Mutating a minibinder against a YokE-like PH domain-containing protein

The target is a YokE-like PH domain-containing protein from an Abditibacteriaceae bacterium.

Target sequence: MEETQVLIFPVFPHVIKTHLSGVMLTFLDDKLVWEIGDSRREITYAEIAWIELEAPLWRTGVNLFSTLSIFRAKRGYFAVGQAPIRLSWQHYNAQEQAEIIKILRTQAPQAQYNDLALAAFRHWF

Starting binder: DPNFTQQEGNDLRISALVIAVYRRKAVEAGGGSKEARANRRKARMAMNVLEANPKLLKAYLRLVQ

Co-folded model of the target and the binder:
């Protein structure tokens, strides 16, 4: 039987690796994995409650630093002490940024966004 | 943007986004308020990035014309 396939992007696992920081970002079918060296953090898409883009983070000179931060429900409420996943947004090119946004939007539709992240997500689509 | 590095492309795109969002938020907060000044300062920081690089400033001005 031949079925019309819905193009599902990305195909999991999907890996984005930055050479600038050595961070490896892996999207699995149920979770996001952030790794650098021996450090590993995970967040399931279902846990994601808040996504924010902060820029500019630093006012020294004329450098623009930006961070996309992915938070669990704060009260999920019983998960005290788990750090958010923070991505140095300037370390990803436009295509990588679009891929990250598309995956988070499709896999974590319950997540809420600050104004800057919301605007960025609209712009990248 | 055939001649932009990754950093330059990001600086342009993100600065343009920050400027648009924070200028809008400053207007919504009302002139003269502490919130409006803080939002304009964030937009100013992004504009400073563009002004430090004439290539980026030129591209930004074309983008918003």

All structures and binding effects here are computed predictions, not laboratory measurements.

L17F in the binder, compared with the starting design, is predicted to produce much looser binding. Leu17, on the binder's first helix, rests against target Leu116, Ala119 and Ala120. With Phe there, the complex cannot be modelled reliably. Those alanines bring the target's helical backbone close to the surface, so a rigid ring may lack room. The starting design remains the incumbent, meaning the best so far.

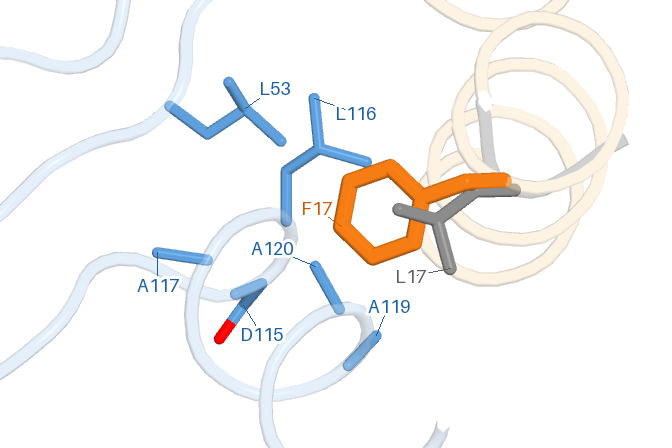
L17F laid onto the earlier design's pose near target Leu116, Ala119 and Ala120, with the old side chain gray, the new one orange and target residues blue. Each close-up shows one of several predicted models, with close polar atoms joined by dashes; a bond that most other predictions lack is treated as absent in the text.

Under Q6F, the binder's predicted affinity moves downward. Gln6, early in the first helix, hydrogen-bonds to the backbone of target Gln90 and His91 and lies against Tyr92 and Asn93. The Phe candidate has no dependable pose. One possible cost is that its ring offers no polar group to this rather polar patch.

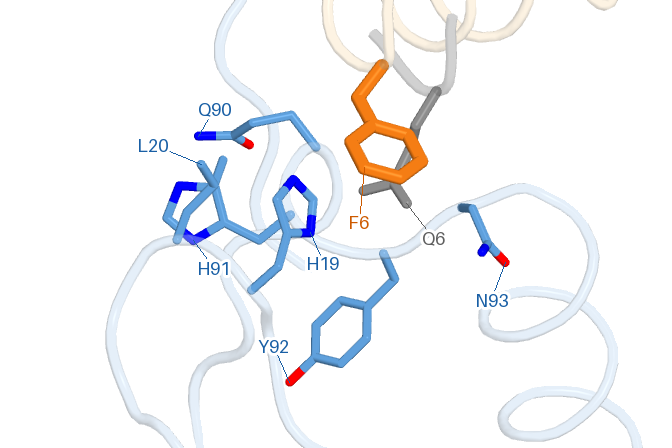
Q6F beside target Gln90, His91, Tyr92 and Asn93.

Judged against the incumbent, the L17Y candidate's modelled hold on the target is much looser. Its placement is uncertain, as with Phe. Adding a hydroxyl rescues nothing, which suggests that aromatic bulk is the trouble beside target Ala119 and Ala120.

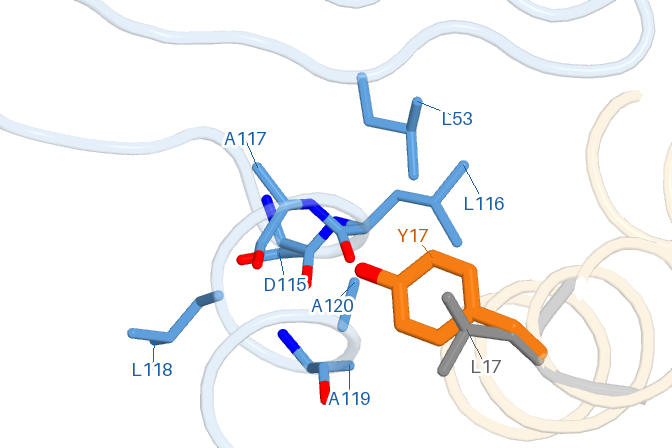
L17Y laid onto the earlier design's pose near target Leu116, Ala119 and Ala120.

Q6E, compared with the incumbent, is predicted to produce looser binding, and no clear binding mode emerges. Glu has nearly the shape of Gln, but its carboxylate cannot donate hydrogen bonds. That could be a poor match for the backbone at target Gln90 and His91.

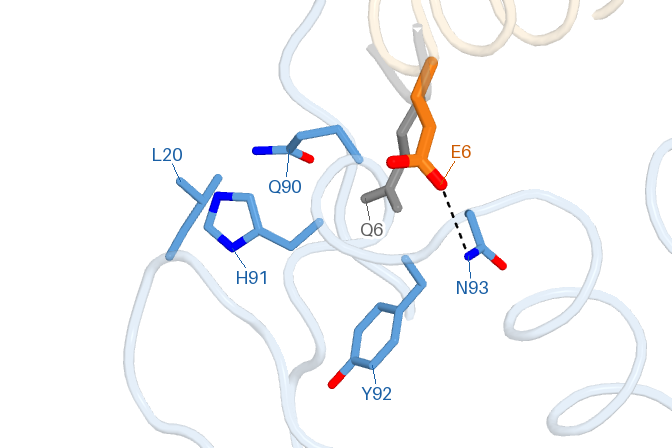
Q6E near target Gln90, His91 and Asn93.

Under Y22H/M45A, predicted affinity moves sharply downward. Binder Tyr22 has no consistent target contact, while Met45, on the second helix, leans on target Trp58. The candidate cannot be placed with confidence. Trimming Met to Ala plausibly removes useful hydrophobic contact, but His22 could also disturb the binder's fold, so the causes cannot be separated.

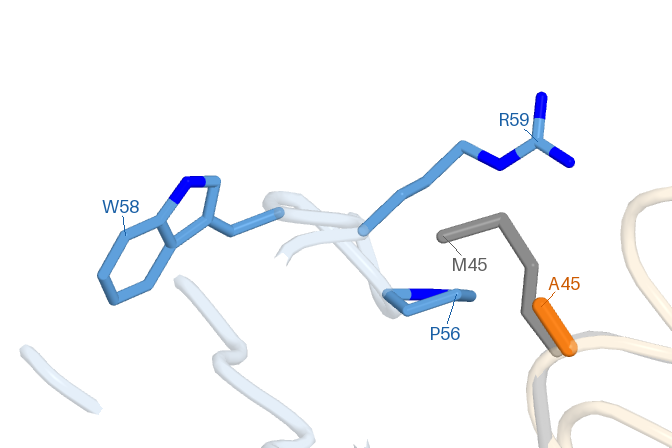
M45A laid onto the earlier design's pose near target Pro56, Trp58 and Arg59.

Judged against the incumbent, the D11N candidate's predicted hold is firmer. Asp11, on the binder's first helix, only grazes target Leu64. Asn11 hydrogen-bonds to target Asn63 and the Leu64 backbone. Binder Gln7 also gains a bond to that backbone, while binder Asn10 loses its bonds to the backbone of target Gln90 and Tyr92.

The likely advantage is that a neutral amide of the same size can both donate and accept hydrogen bonds along this target loop. D11N is carried forward.

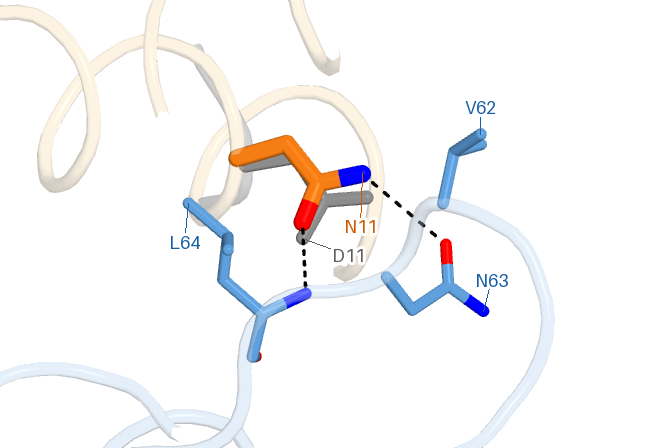
D11N beside target Val62, Asn63 and Leu64.

N11T, compared with the new incumbent, is predicted to produce looser binding. Thr11 touches target Leu64 but makes neither of the hydrogen bonds Asn made. Binder Gln7 also loses its contact with target Asn63 and its bond to Leu64, and binder Val49 comes away from Leu64. A short, branched hydroxyl side chain seems unable to support the same network.

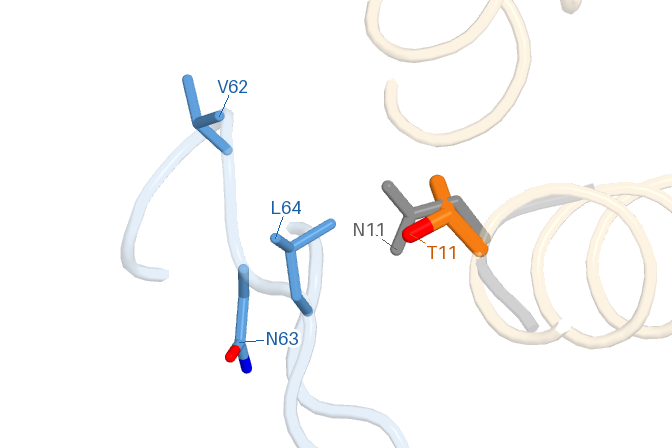
N11T beside target Val62, Asn63 and Leu64.

Under N11F, predicted affinity moves far downward, and the pose becomes unreliable. Phe cannot reproduce the side-chain hydrogen bonds to target Asn63 and Leu64, and it probably crowds the loop as well.

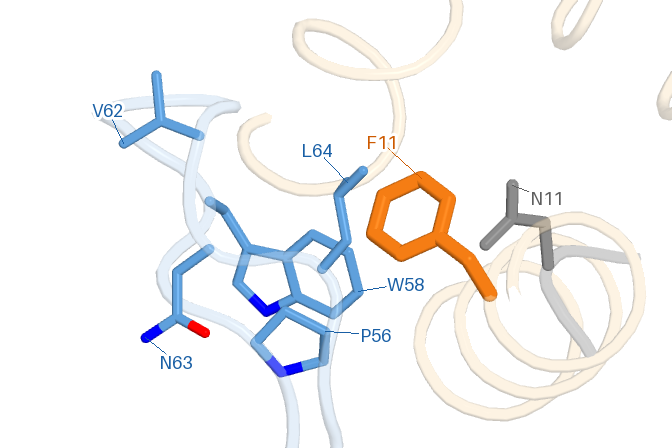
N11F near target Trp58, Val62, Asn63 and Leu64.

Judged against the incumbent, the Q6Y/V21L candidate's modelled hold is firmer. Binder Tyr6 gives up the backbone bonds to target Gln90 and His91, lies along His91, Tyr92 and Asn93, and hydrogen-bonds to Asn93. Further along the first helix, Leu21 meets target Asp115 and Leu116, just as Val did. Binder Gln7 picks up contacts with target Phe65 and Gln90, and binder Asn10 bonds to target Ser66.

Tyr combines a broad ring with a polar group that Phe lacks, which may suit this patch, and Leu may fill its site more fully. Neither can be credited alone, particularly as Phe was tried before Asn11 was present. Both mutations join the incumbent.

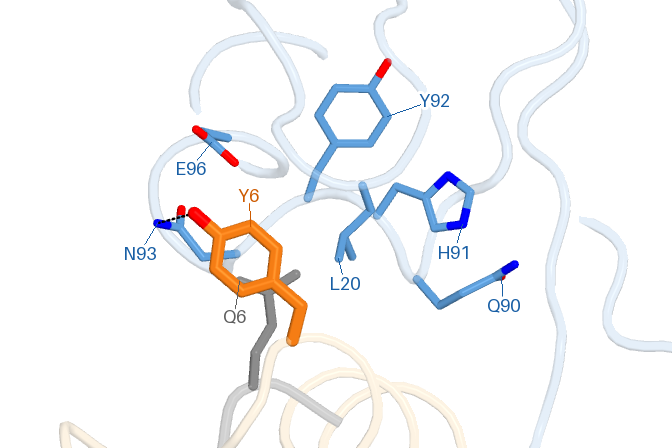
Q6Y beside target His91, Tyr92 and Asn93.

M45N, compared with the incumbent, is predicted to produce much looser binding. Binder Met45 now contacts both Leu57 and Trp58 of the target, whereas the Asn candidate has no trustworthy pose. A short polar amide probably cannot cover these greasy side chains. This mutation comes alone, so it implicates position 45 more directly than Y22H/M45A does.

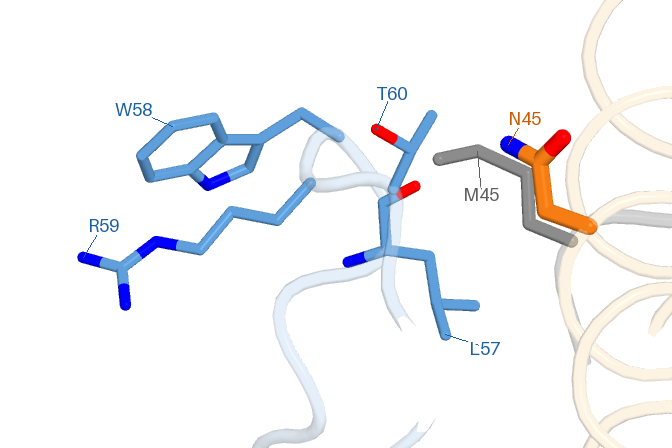
M45N laid onto the earlier design's pose near target Leu57 and Trp58.

Under N11Q, predicted affinity drops steeply. In the incumbent, binder Asn11 bonds to target Asn63 and to the backbone of Val62 and Leu64. Gln keeps the amide and adds just a methylene, yet the binding mode becomes uncertain. Reach apparently matters here as much as chemistry.

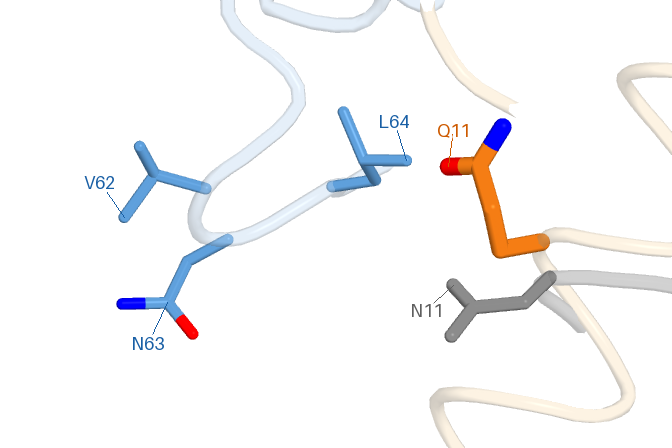
N11Q beside target Val62, Asn63 and Leu64.

Judged against the incumbent, the Y6K candidate's predicted hold is looser. Lys6 stays against target Tyr92 and Asn93, bonds to the His91 backbone and forms a salt bridge with Glu96. However, the ring's contact with His91 and the bond to Asn93 are gone. Binder Gln7 also leaves target Phe65, and binder Asn10 and Asn11 lose backbone bonds to target Leu64 and Val62, respectively. The salt bridge does not seem to repay these losses.

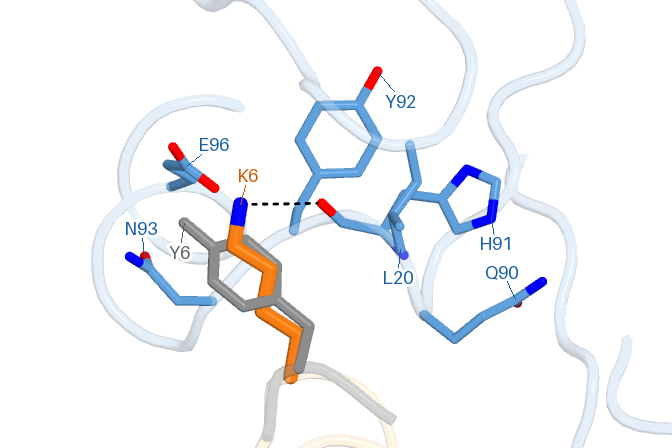
Y6K near target His91, Tyr92, Asn93 and Glu96.

A52L, compared with the incumbent, is predicted to produce much looser binding. Ala52, on the binder's second helix, sits against target Val62, while Leu only brushes Gly61. Contacts also disappear between binder Gln7 and target Phe65, binder Ile14 and target Trp89, and binder Lys42 and target Leu57. Such scattered losses suggest that the larger side chain nudges the whole binder out of place.

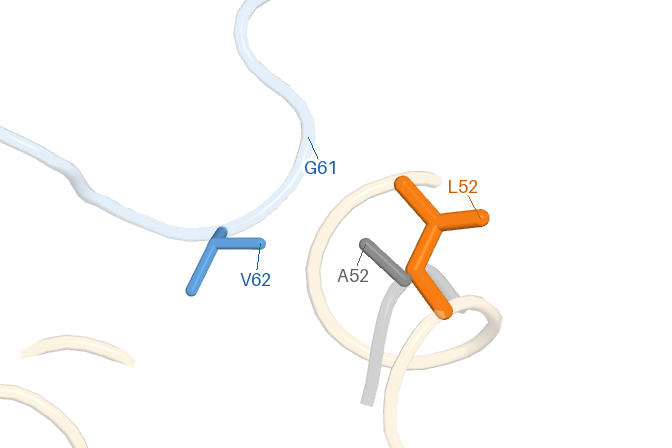
A52L beside target Gly61 and Val62.

Under S15T, predicted affinity moves strongly downward, leaving no reliable pose. Ser15, on the binder's first helix, has only a glancing contact with target Leu64, so the contacts do not explain the size of the drop. The extra methyl might crowd a tight spot.

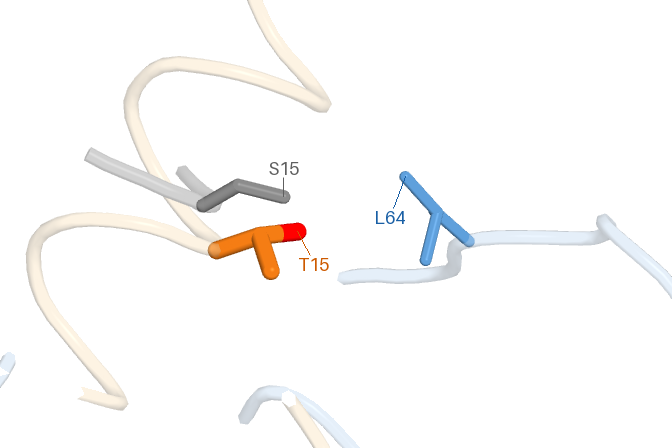
S15T near target Leu64.

Judged against the incumbent, the Q7E candidate's modelled hold is much looser. Binder Gln7 touches target Asn63, Phe65 and Gln90 and hydrogen-bonds to the Leu64 backbone. With Glu, the placement is in doubt. Putting a charge into this enclosed site while removing a hydrogen-bond donor is a plausible cause, echoing the preference for Asn over Asp at binder position 11.

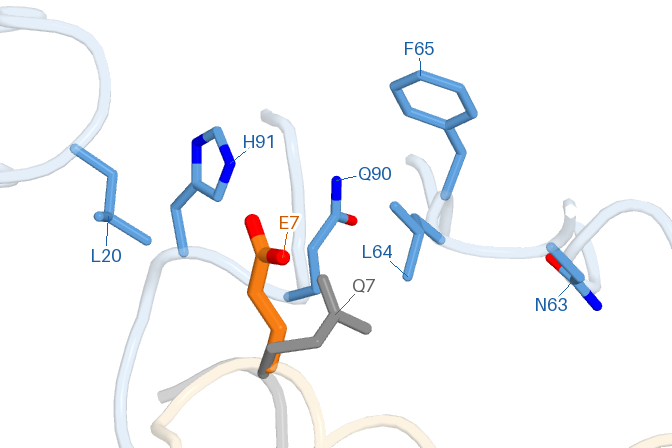
Q7E among target Asn63, Leu64, Phe65 and Gln90.

Y6W/R13Y, compared with the incumbent, is predicted to produce much looser binding. Binder Tyr6 lies along target His91 to Asn93, while Arg13, on the same helix, touches target Ala94 and Trp124 and bonds to Gln97. The candidate yields no convincing pose. Trp may be too large for the Tyr site, or Tyr may fail to replace the long, flexible donor at position 13. The pair cannot tell us which.

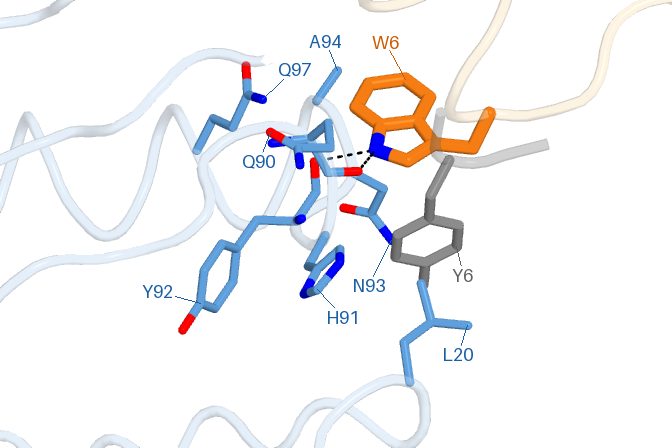
Y6W near target His91, Tyr92, Asn93 and Ala94.

Under L17V, predicted affinity moves upward. In the incumbent, binder Leu17 reaches target Ala119, Ala120, His123 and Trp124. Val keeps only the contacts with the alanines, so added contact does not explain the gain. Together with the Phe and Tyr results, this suggests a shallow site where a compact side chain lets the helices sit together more comfortably. Val17 enters the incumbent.

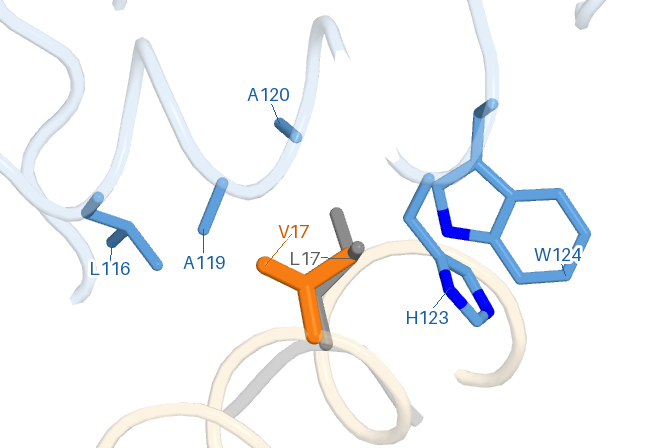
L17V near target Ala119, Ala120, His123 and Trp124.

Judged against the incumbent, the L21V/V49W candidate's predicted hold is much looser, and its pose is unresolved. Binder Leu21 contacts target Asp115 and Leu116, and Val49, on the second helix, fits against target Asn63 and Leu64. Earlier designs accommodate Val21, so the bulky Trp pressing into the loop is the likelier problem, though it is not tested alone.

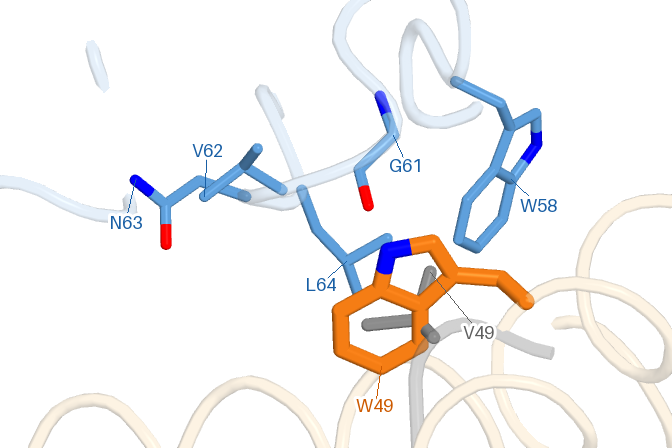
V49W near target Trp58, Val62, Asn63 and Leu64.

The best design overall carries Q6Y/D11N/L17V/V21L. It is predicted to bind much more tightly than the starting design, with a confidently modelled interface.

Final binder: DPNFTYQEGNNLRISAVVIALYRRKAVEAGGGSKEARANRRKARMAMNVLEANPKLLKAYLRLVQ

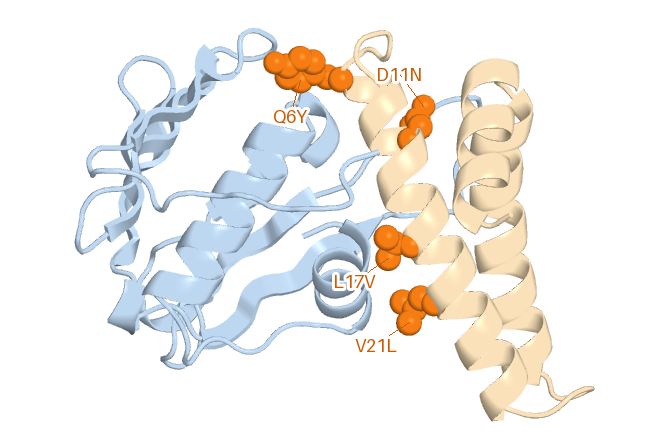
The final complex, with the target pale blue, the binder pale orange and side chains that differ from the start as orange spheres.

For this target, the predictions favor neutral amides along the loop from Val62 to Ser66. Binder Asn11 is the clearest case, outperforming Asp, Thr, Phe and Gln. Binder Gln7 bonds to the same loop and is preferred to Glu, while binder Asn10 bridges target Ser66 and Gln97. Nearby, the favored design has Tyr6 against target His91 to Asn93 and Arg13 bonded to target Gln97. Tyr beats Lys directly at position 6, although its advantage over Gln is seen only alongside Leu21.

The nonpolar contacts appear to need a close fit. The predictions favor a compact Val17 over target Ala119 and Ala120, a long hydrophobic Met45 on target Leu57 and Trp58, and a small Ala52 at target Val62. Binder Ile14 and Val49 flank target Leu64, binder Val18 and Leu21 cover target Leu116, and binder Lys25 forms a salt bridge with target Asp115, though these are not tested individually.

On the binder, the predictions argue against aromatic rings at 11 and 17, acidic residues at 6, 7 and 11, a short polar residue at 45, and extra bulk at 15, 52 and probably 49.